# Side-chain changes in a minibinder against a putative pre-16S rRNA nuclease

A loop tryptophan, two places from a phenylalanine, marks the binding site on this putative bacterial pre-16S rRNA nuclease. Structures and binding effects alike are computed, not measured, and rest on how a structure prediction model judges the interface.

Target sequence: MKRILCLDVGTKRIGVAISDPFGWTAQGLETIARQNAAKDFGKIADLCHSYEVEHVIVGIPLNQEGEVGKEANKINRFQKKLQVFFEEKKMPLLVEGWDERYSTAEAEERLIEMDVSRAKRRKVIDKMAAVIILESYLREHS

Starting binder: DEDIRILKEAYMTLRRNYGFHASPEALSILDVVNEIVDGFEKLDKEGKLTPEEKELYKKAKKAKEKFIRRLQ

Co-folded model of the target and the binder:
């Protein structure tokens, strides 16, 4: 069994979550501080190697109508470039987009319920959003 | 698969009741199975398991043994 890695791609940071080898649960793995495409993709590839990942999902921020807006277009381009990067590195993993509507709002709500300070919430919200996206994926593919 | 179902129940119980998470370094299914049983063993030695959780621990150990035999 292989792991699934989930990316919540933001302007400044990428939240990363990972599944257990059974595909039962998701947990936050880390937050990547974005630098440039080569370095960002390299860090993702390193995580995939370290955790024997076979599948990467990227949250796609569709609008409430389920349509691809400006932000979703940016993430779609990121996803396609990442796939090309993996192909150039001869990494046989799949990169897939997954609907992430409301994941950031849900992440914030969970952190407020946990009484996490506003400053601390910002540091972890990308990882939590990635967890929520991956949980959604696992529910649909269980 | 009854063994997988028991191991999943065991994992979710540890997670729900004790905040347990499989280590990211648990790269294989067997690594996760070992972490589940080890987690119960630690809690049992600390006297923290309820009677129901002790029964689940026994089932998880047996499920681990059966699971390992089926991988051979």
């Amino acid at each position: 069994m292989k792991r699934i890695l989930c990316l919540d791609v933001g302007t400044k940071r990428i939240g990363v979550a990972i599944s257990d080898p059974f595909g039962w649960t998701a947990q936050g793995l880390e937050t990547i501080a974005r630098q440039n495409a080569a370095k960002d993709f390299g860090k993702i590839a390193d995580l995939c190697h370290s955790y024997e990942v076979e599948h990467v999902i990227v949250g796609i921020p569709l609008n409430q109508e389920g349509e691809v807006g400006k932000e979703a277009n940016k993430i779609n381009r990121f996803q396609k470039k990442l796939q090309v990067f993996f192909e150039e590195k001869k990494m046989p993993l799949l990169v897939e987009g997954w609907d992430e509507r409301y994941s950031t709002a849900e992440a914030e709500e969970r952190l407020i319920e946990m009484d996490v300070s506003r400053a601390k919430r910002r540091k972890v919200i990308d990882k939590m959003a990635a967890v929520i996206i991956l949980e959604s994926y696992l529910r649909e593919h269980s | 698969d009854e063994d997988i179902r028991i191991l999943k129940e065991a994992y979710m119980t540890l997670r729900r009741n004790y905040g347990f998470h499989a280590s990211p370094e648990a790269l294989s299914i067997l690594d996760v199975v070992n972490e589940i049983v080890d987690g119960f063993e630690k809690l049992d030695k600390e006297g923290k398991l309820t009677p129901e959780e002790k029964e689940l621990y026994k089932k998880a150990k047996k499920a681990k043994e059966k699971f390992i035999r089926r991988l051979q």

The binder's first helix lies against target Trp24 and Thr25. The following loop makes backbone hydrogen bonds to target Gln27 and Arg3, and the second helix covers target Pro21 and Phe22. This design is the initial lead.

## 1. Y11F and A22R

Binder Tyr11 packs against target Trp24 and Thr25, hydrogen-bonding to the latter; binder Ala22 bonds through its backbone to target Gln27. With both changes, the complex is predicted to be far less stable. No reliable pose emerges. Losing the hydroxyl or crowding the loop could each be responsible.

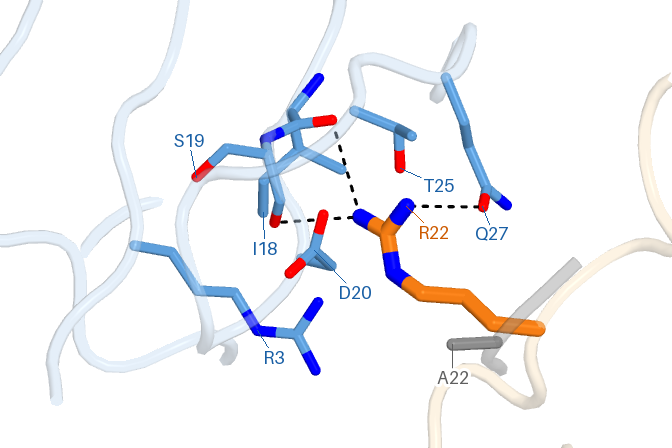
A22R beside target Arg3, Asp20 and Gln27, with the old side chain gray, the new orange and target residues blue. Here and below, any dashes link polar atoms that lie close in one sampled model; the text follows the consensus of the predictions, so the two can differ.

## 2. L7M and E25N

Binder Leu7 grazes target Trp24, and binder Glu25 grazes target Tyr51. The substitutions are roughly neutral for predicted affinity. Met7 packs against the tryptophan and Asn25 stays peripheral, but binder Tyr11 loses its hydrogen bond and Ile29 leaves target Pro21, perhaps cancelling any gain. The lead stands.

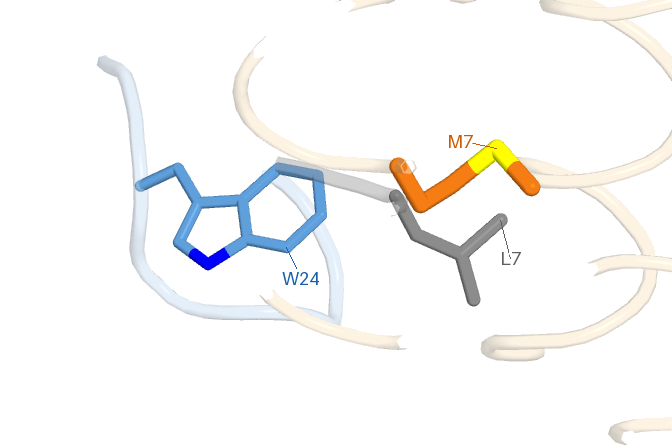
L7M beside target Trp24.

## 3. P24E and S28H

Binder Pro24 rests on target Gln27, Leu29 and Tyr51, its backbone bonded to Arg3; binder Ser28 brushes target Pro21. The mutant's modelled binding underperforms the current lead. Its placement is uncertain; glutamate may suit the largely nonpolar patch poorly, though histidine could also contribute.

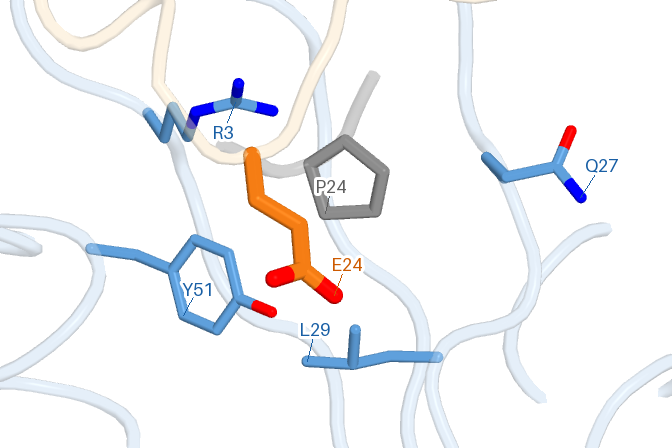
P24E among target Arg3, Gln27, Leu29 and Tyr51.

## 4. D3A

Binder Asp3 has no persistent target contact. With alanine here, the complex is expected to be less stable. No dependable pose results, and the contacts do not explain why.

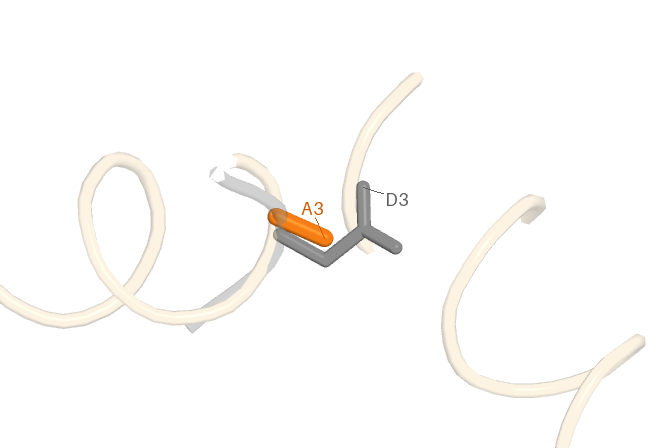
D3A, with no target residue near enough to draw.

## 5. K8R and A22E

Binder Lys8 lies against target Trp24, while binder Ala22 supplies the backbone bond to target Gln27. The substitutions sharply reduce predicted affinity. The model cannot place this mutant with confidence. Both long, charged replacements for Ala22 accompany large losses, suggesting limited room, although neither is tested alone.

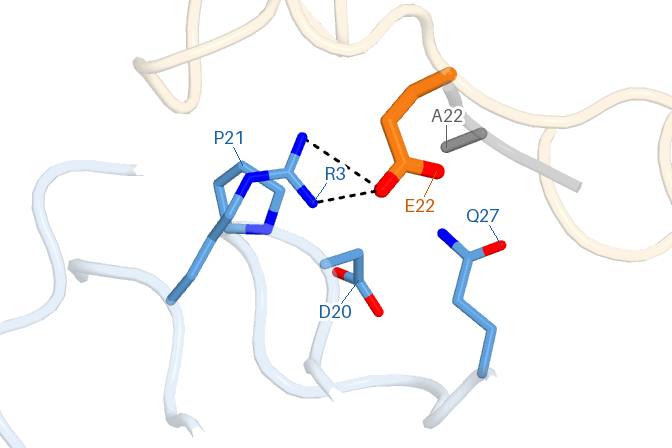
A22E near target Arg3, Asp20, Pro21 and Gln27.

## 6. M12I and R15Q

Binder Met12 packs against target Trp24 and Thr25, and binder Arg15 against Thr25. Computed binding falls short of the current lead. Gln15 keeps its contact, but Ile12 only skims both residues, possibly because its branched side chain has less reach. Binder Tyr11 and His21 gain packing on target Asp20 and Gln27 respectively, while Ile29 leaves target Pro21.

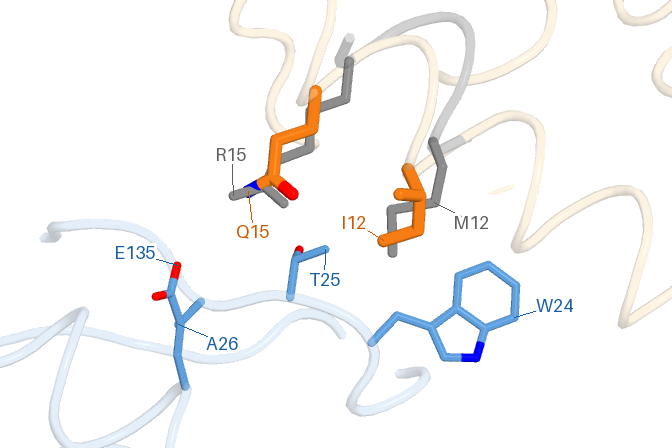
M12I and R15Q near target Trp24, Thr25 and Ala26.

## 7. H21Q and V37I

Binder His21 lightly touches target Gln27; binder Val37 makes no lasting target contact. Once the binder acquires both changes, the complex is predicted to be more stable. Gln21 now packs against target Gln27, while Ile37 remains off the interface. The flexible amide may fit better than the ring, but its effect is not isolated. Both changes enter the lead.

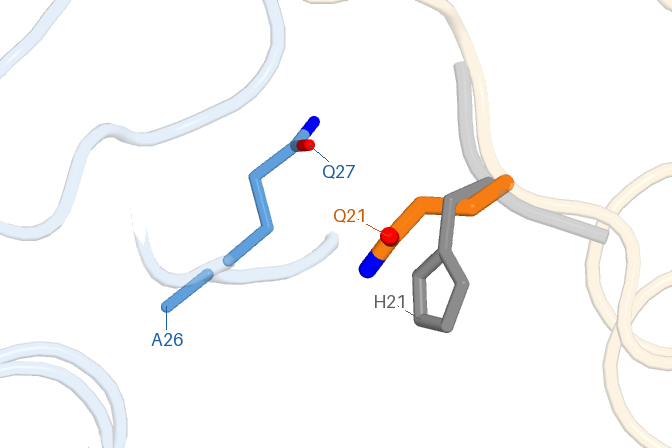
H21Q beside target Ala26 and Gln27.

## 8. I4L and E25A

Binder Ile4 packs against target Phe22, and binder Glu25 sits at the edge of target Tyr51. The substitutions lower predicted affinity. The new residues make much the same contacts, leaving the loss unexplained.

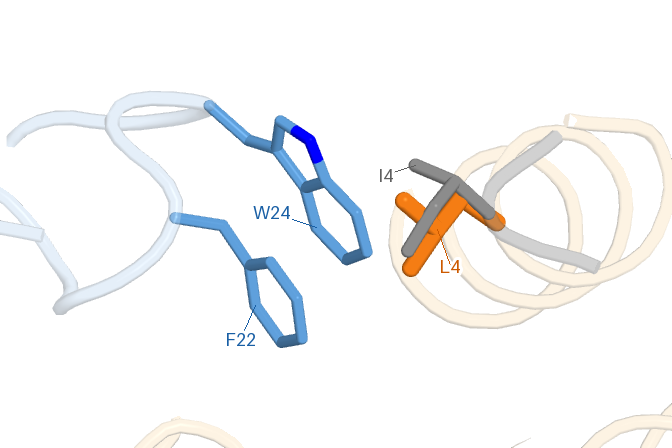
I4L near target Phe22 and Trp24.

## 9. P24V

Binder Pro24 occupies the patch formed by target Gln27, Leu29 and Tyr51. The mutant's modelled binding parallels the current lead. Valine preserves this packing and the backbone bond to target Arg3, suggesting that compact nonpolar bulk matters more than the ring. The lead retains proline.

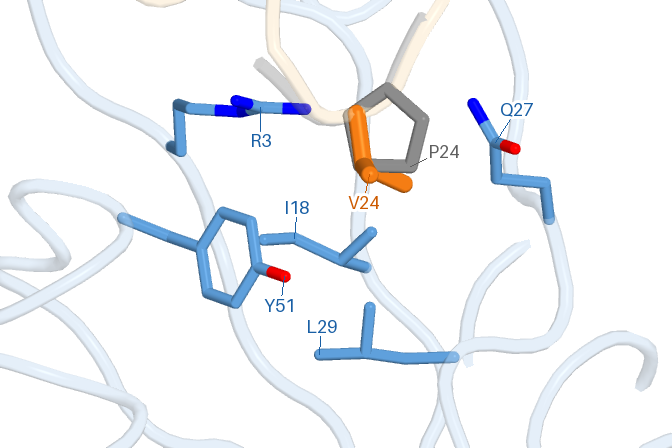
P24V among target Arg3, Gln27, Leu29 and Tyr51.

## 10. R15H

Binder Arg15 leans on target Thr25. With histidine instead, the complex is expected to be more stable. His15 keeps that packing, and binder Gln21 gains a hydrogen bond to the backbone of target Ala26, although binder Met12 leaves target Trp24. The compact ring may cover the threonine while leaving Gln21 room to settle. This mutant becomes the lead.

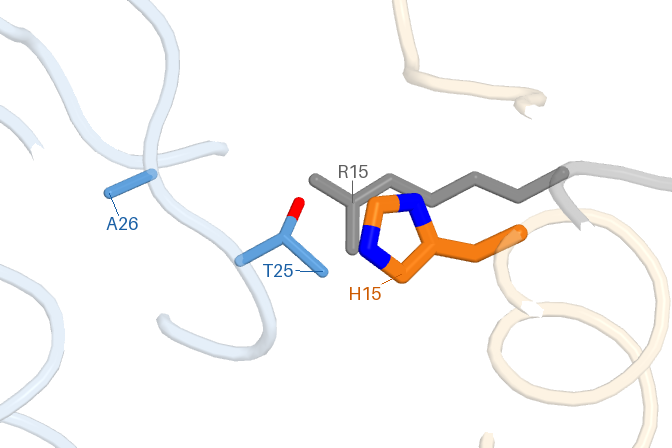
R15H beside target Thr25 and Ala26.

## 11. I29P and K66E

Binder Ile29 begins the second helix and packs against target Pro21 and Phe22; binder Lys66 has no steady target contact. The substitutions enhance predicted affinity. Pro29 keeps the packing, Glu66 stays off the interface, and binder Gln21 adds a hydrogen bond to target Thr25. Proline suits helix starts and may steady this one, though the charge reversal could contribute. Both changes are carried forward.

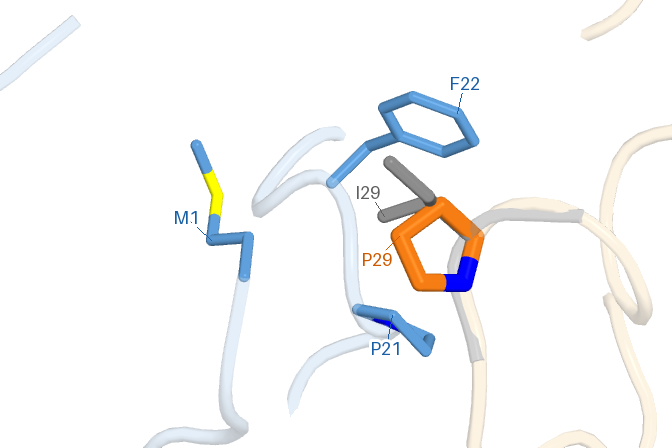
I29P beside target Met1, Pro21 and Phe22.

## 12. S28P and I36K

Binder Ser28 and Ile36 make glancing contact with target Pro21 and Trp24, respectively. Computed binding falls far below the current lead. No trustworthy pose is found. Serine may cap the second helix, which proline cannot do, and lysine may disturb nonpolar packing.

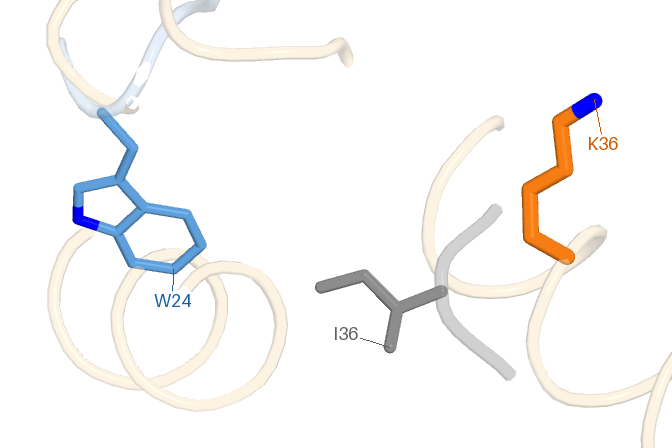
I36K near target Trp24, with the mutant laid onto the earlier design's pose.

## 13. A22S and L27A

Binder Ala22 bonds to target Gln27, and binder Leu27 packs against target Tyr51 and Glu52. With both changes, the complex is predicted to be less stable. Ser22 keeps the backbone bond, but Ala27 merely brushes target Arg3, and binder Gln21 loses its hydrogen bonds. Removing leucine's bulk plausibly loosens the loop.

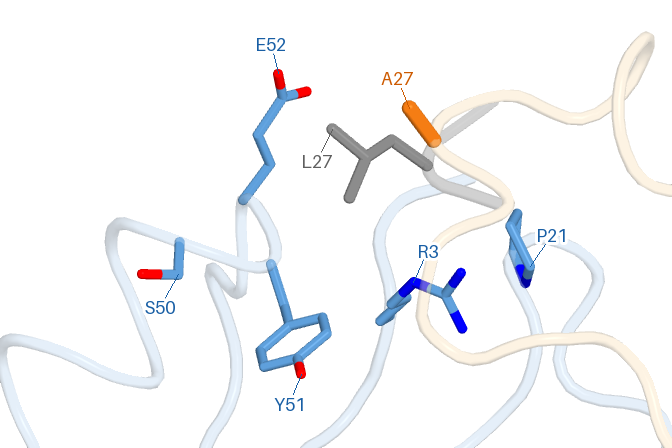
L27A near target Arg3, Tyr51 and Glu52.

## 14. S28E and P29S

Binder Ser28 skims target Pro21, while binder Pro29 packs against target Pro21 and Phe22. The substitutions greatly reduce predicted affinity. The pose becomes uncertain, perhaps because the helix start loses both its likely cap and its nonpolar contact.

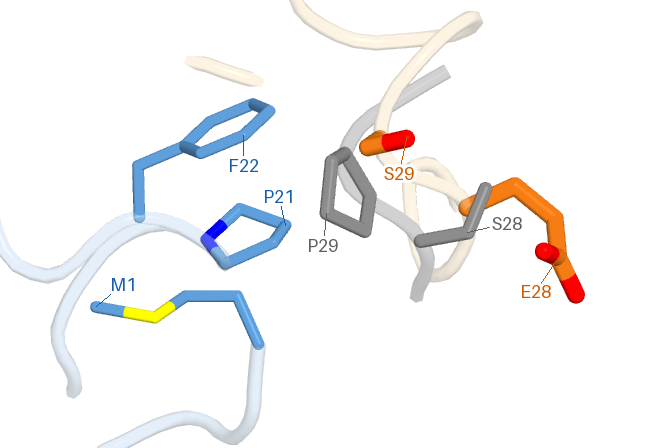
S28E and P29S near target Met1, Pro21 and Phe22.

## 15. K8E and H15D

Binder Lys8 rests on target Trp24, and binder His15 on target Thr25. The mutant's modelled binding trails the current lead. Glu8 still packs against the tryptophan, as binder Met12 does again, but Asp15 scarcely reaches the threonine and binder Gln21 loses its bond to it. Aspartate is probably too short, and added negative charge may also hurt.

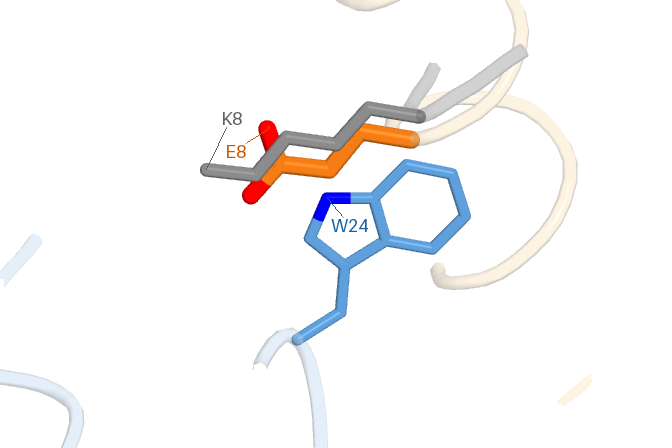
K8E beside target Trp24.

## 16. H15S and P24K

Binder His15 covers target Thr25; binder Pro24 contacts target Gln27, Leu29 and Tyr51. Given these changes, the complex is expected to be less stable. Ser15 loses contact, and Lys24 retains only the Tyr51 packing and the backbone bond to target Arg3. Binder Met12 regains target Trp24, but Gln21 loses its hydrogen bonds. Poorer coverage at both sites is the likely cause.

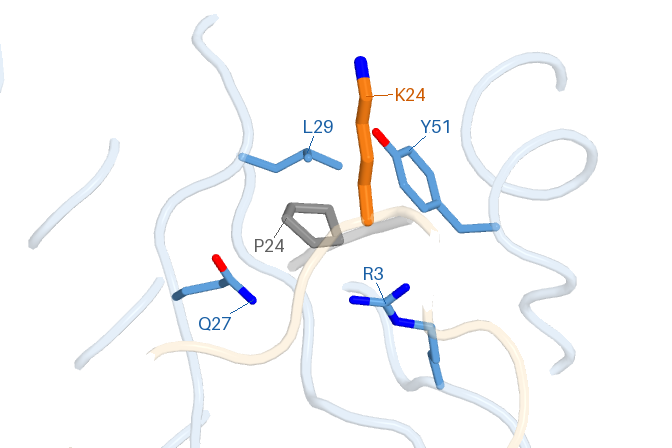
P24K among target Arg3, Gln27, Leu29 and Tyr51.

## What the predictions favor

The best design is mutant 11, carrying R15H, H21Q, I29P, V37I and K66E. It has a confidently modelled interface and far better predicted binding than the start.

Final binder: DEDIRILKEAYMTLHRNYGFQASPEALSPLDVVNEIIDGFEKLDKEGKLTPEEKELYKKAKKAKEEFIRRLQ

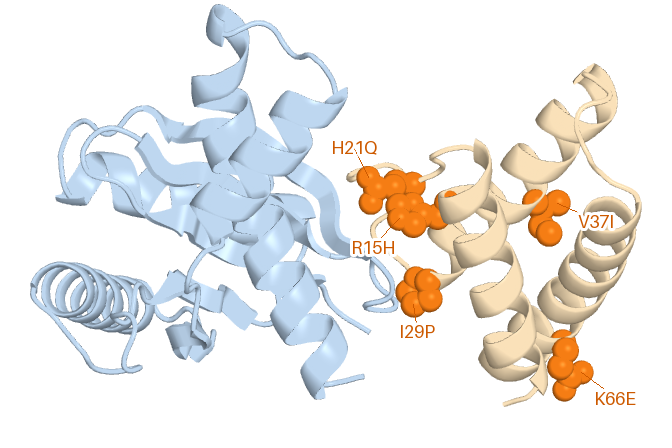
The final complex, with the target pale blue, the binder pale orange and changed side chains as orange spheres.

The predictions favor nonpolar cover for target Pro21 and Phe22 from binder Pro29 and Val32, joined on Phe22 by Val33 and Phe67. Target Trp24 takes packing from binder Lys8 and Tyr11. Target Thr25 is covered by binder Met12 and His15, with hydrogen bonds from Tyr11 and Gln21; histidine over arginine at 15 is the only gain isolated to one change.

In the binder loop, which bonds through its backbone to target Arg3 and Gln27, the predictions favor a small residue at 22, proline or valine at 24, and leucine at 27 against target Tyr51 and Glu52. They disfavor charged residues at binder positions 22 and 24, short side chains at 15 and 27, and replacing Ser28, although these cautions all come from paired changes.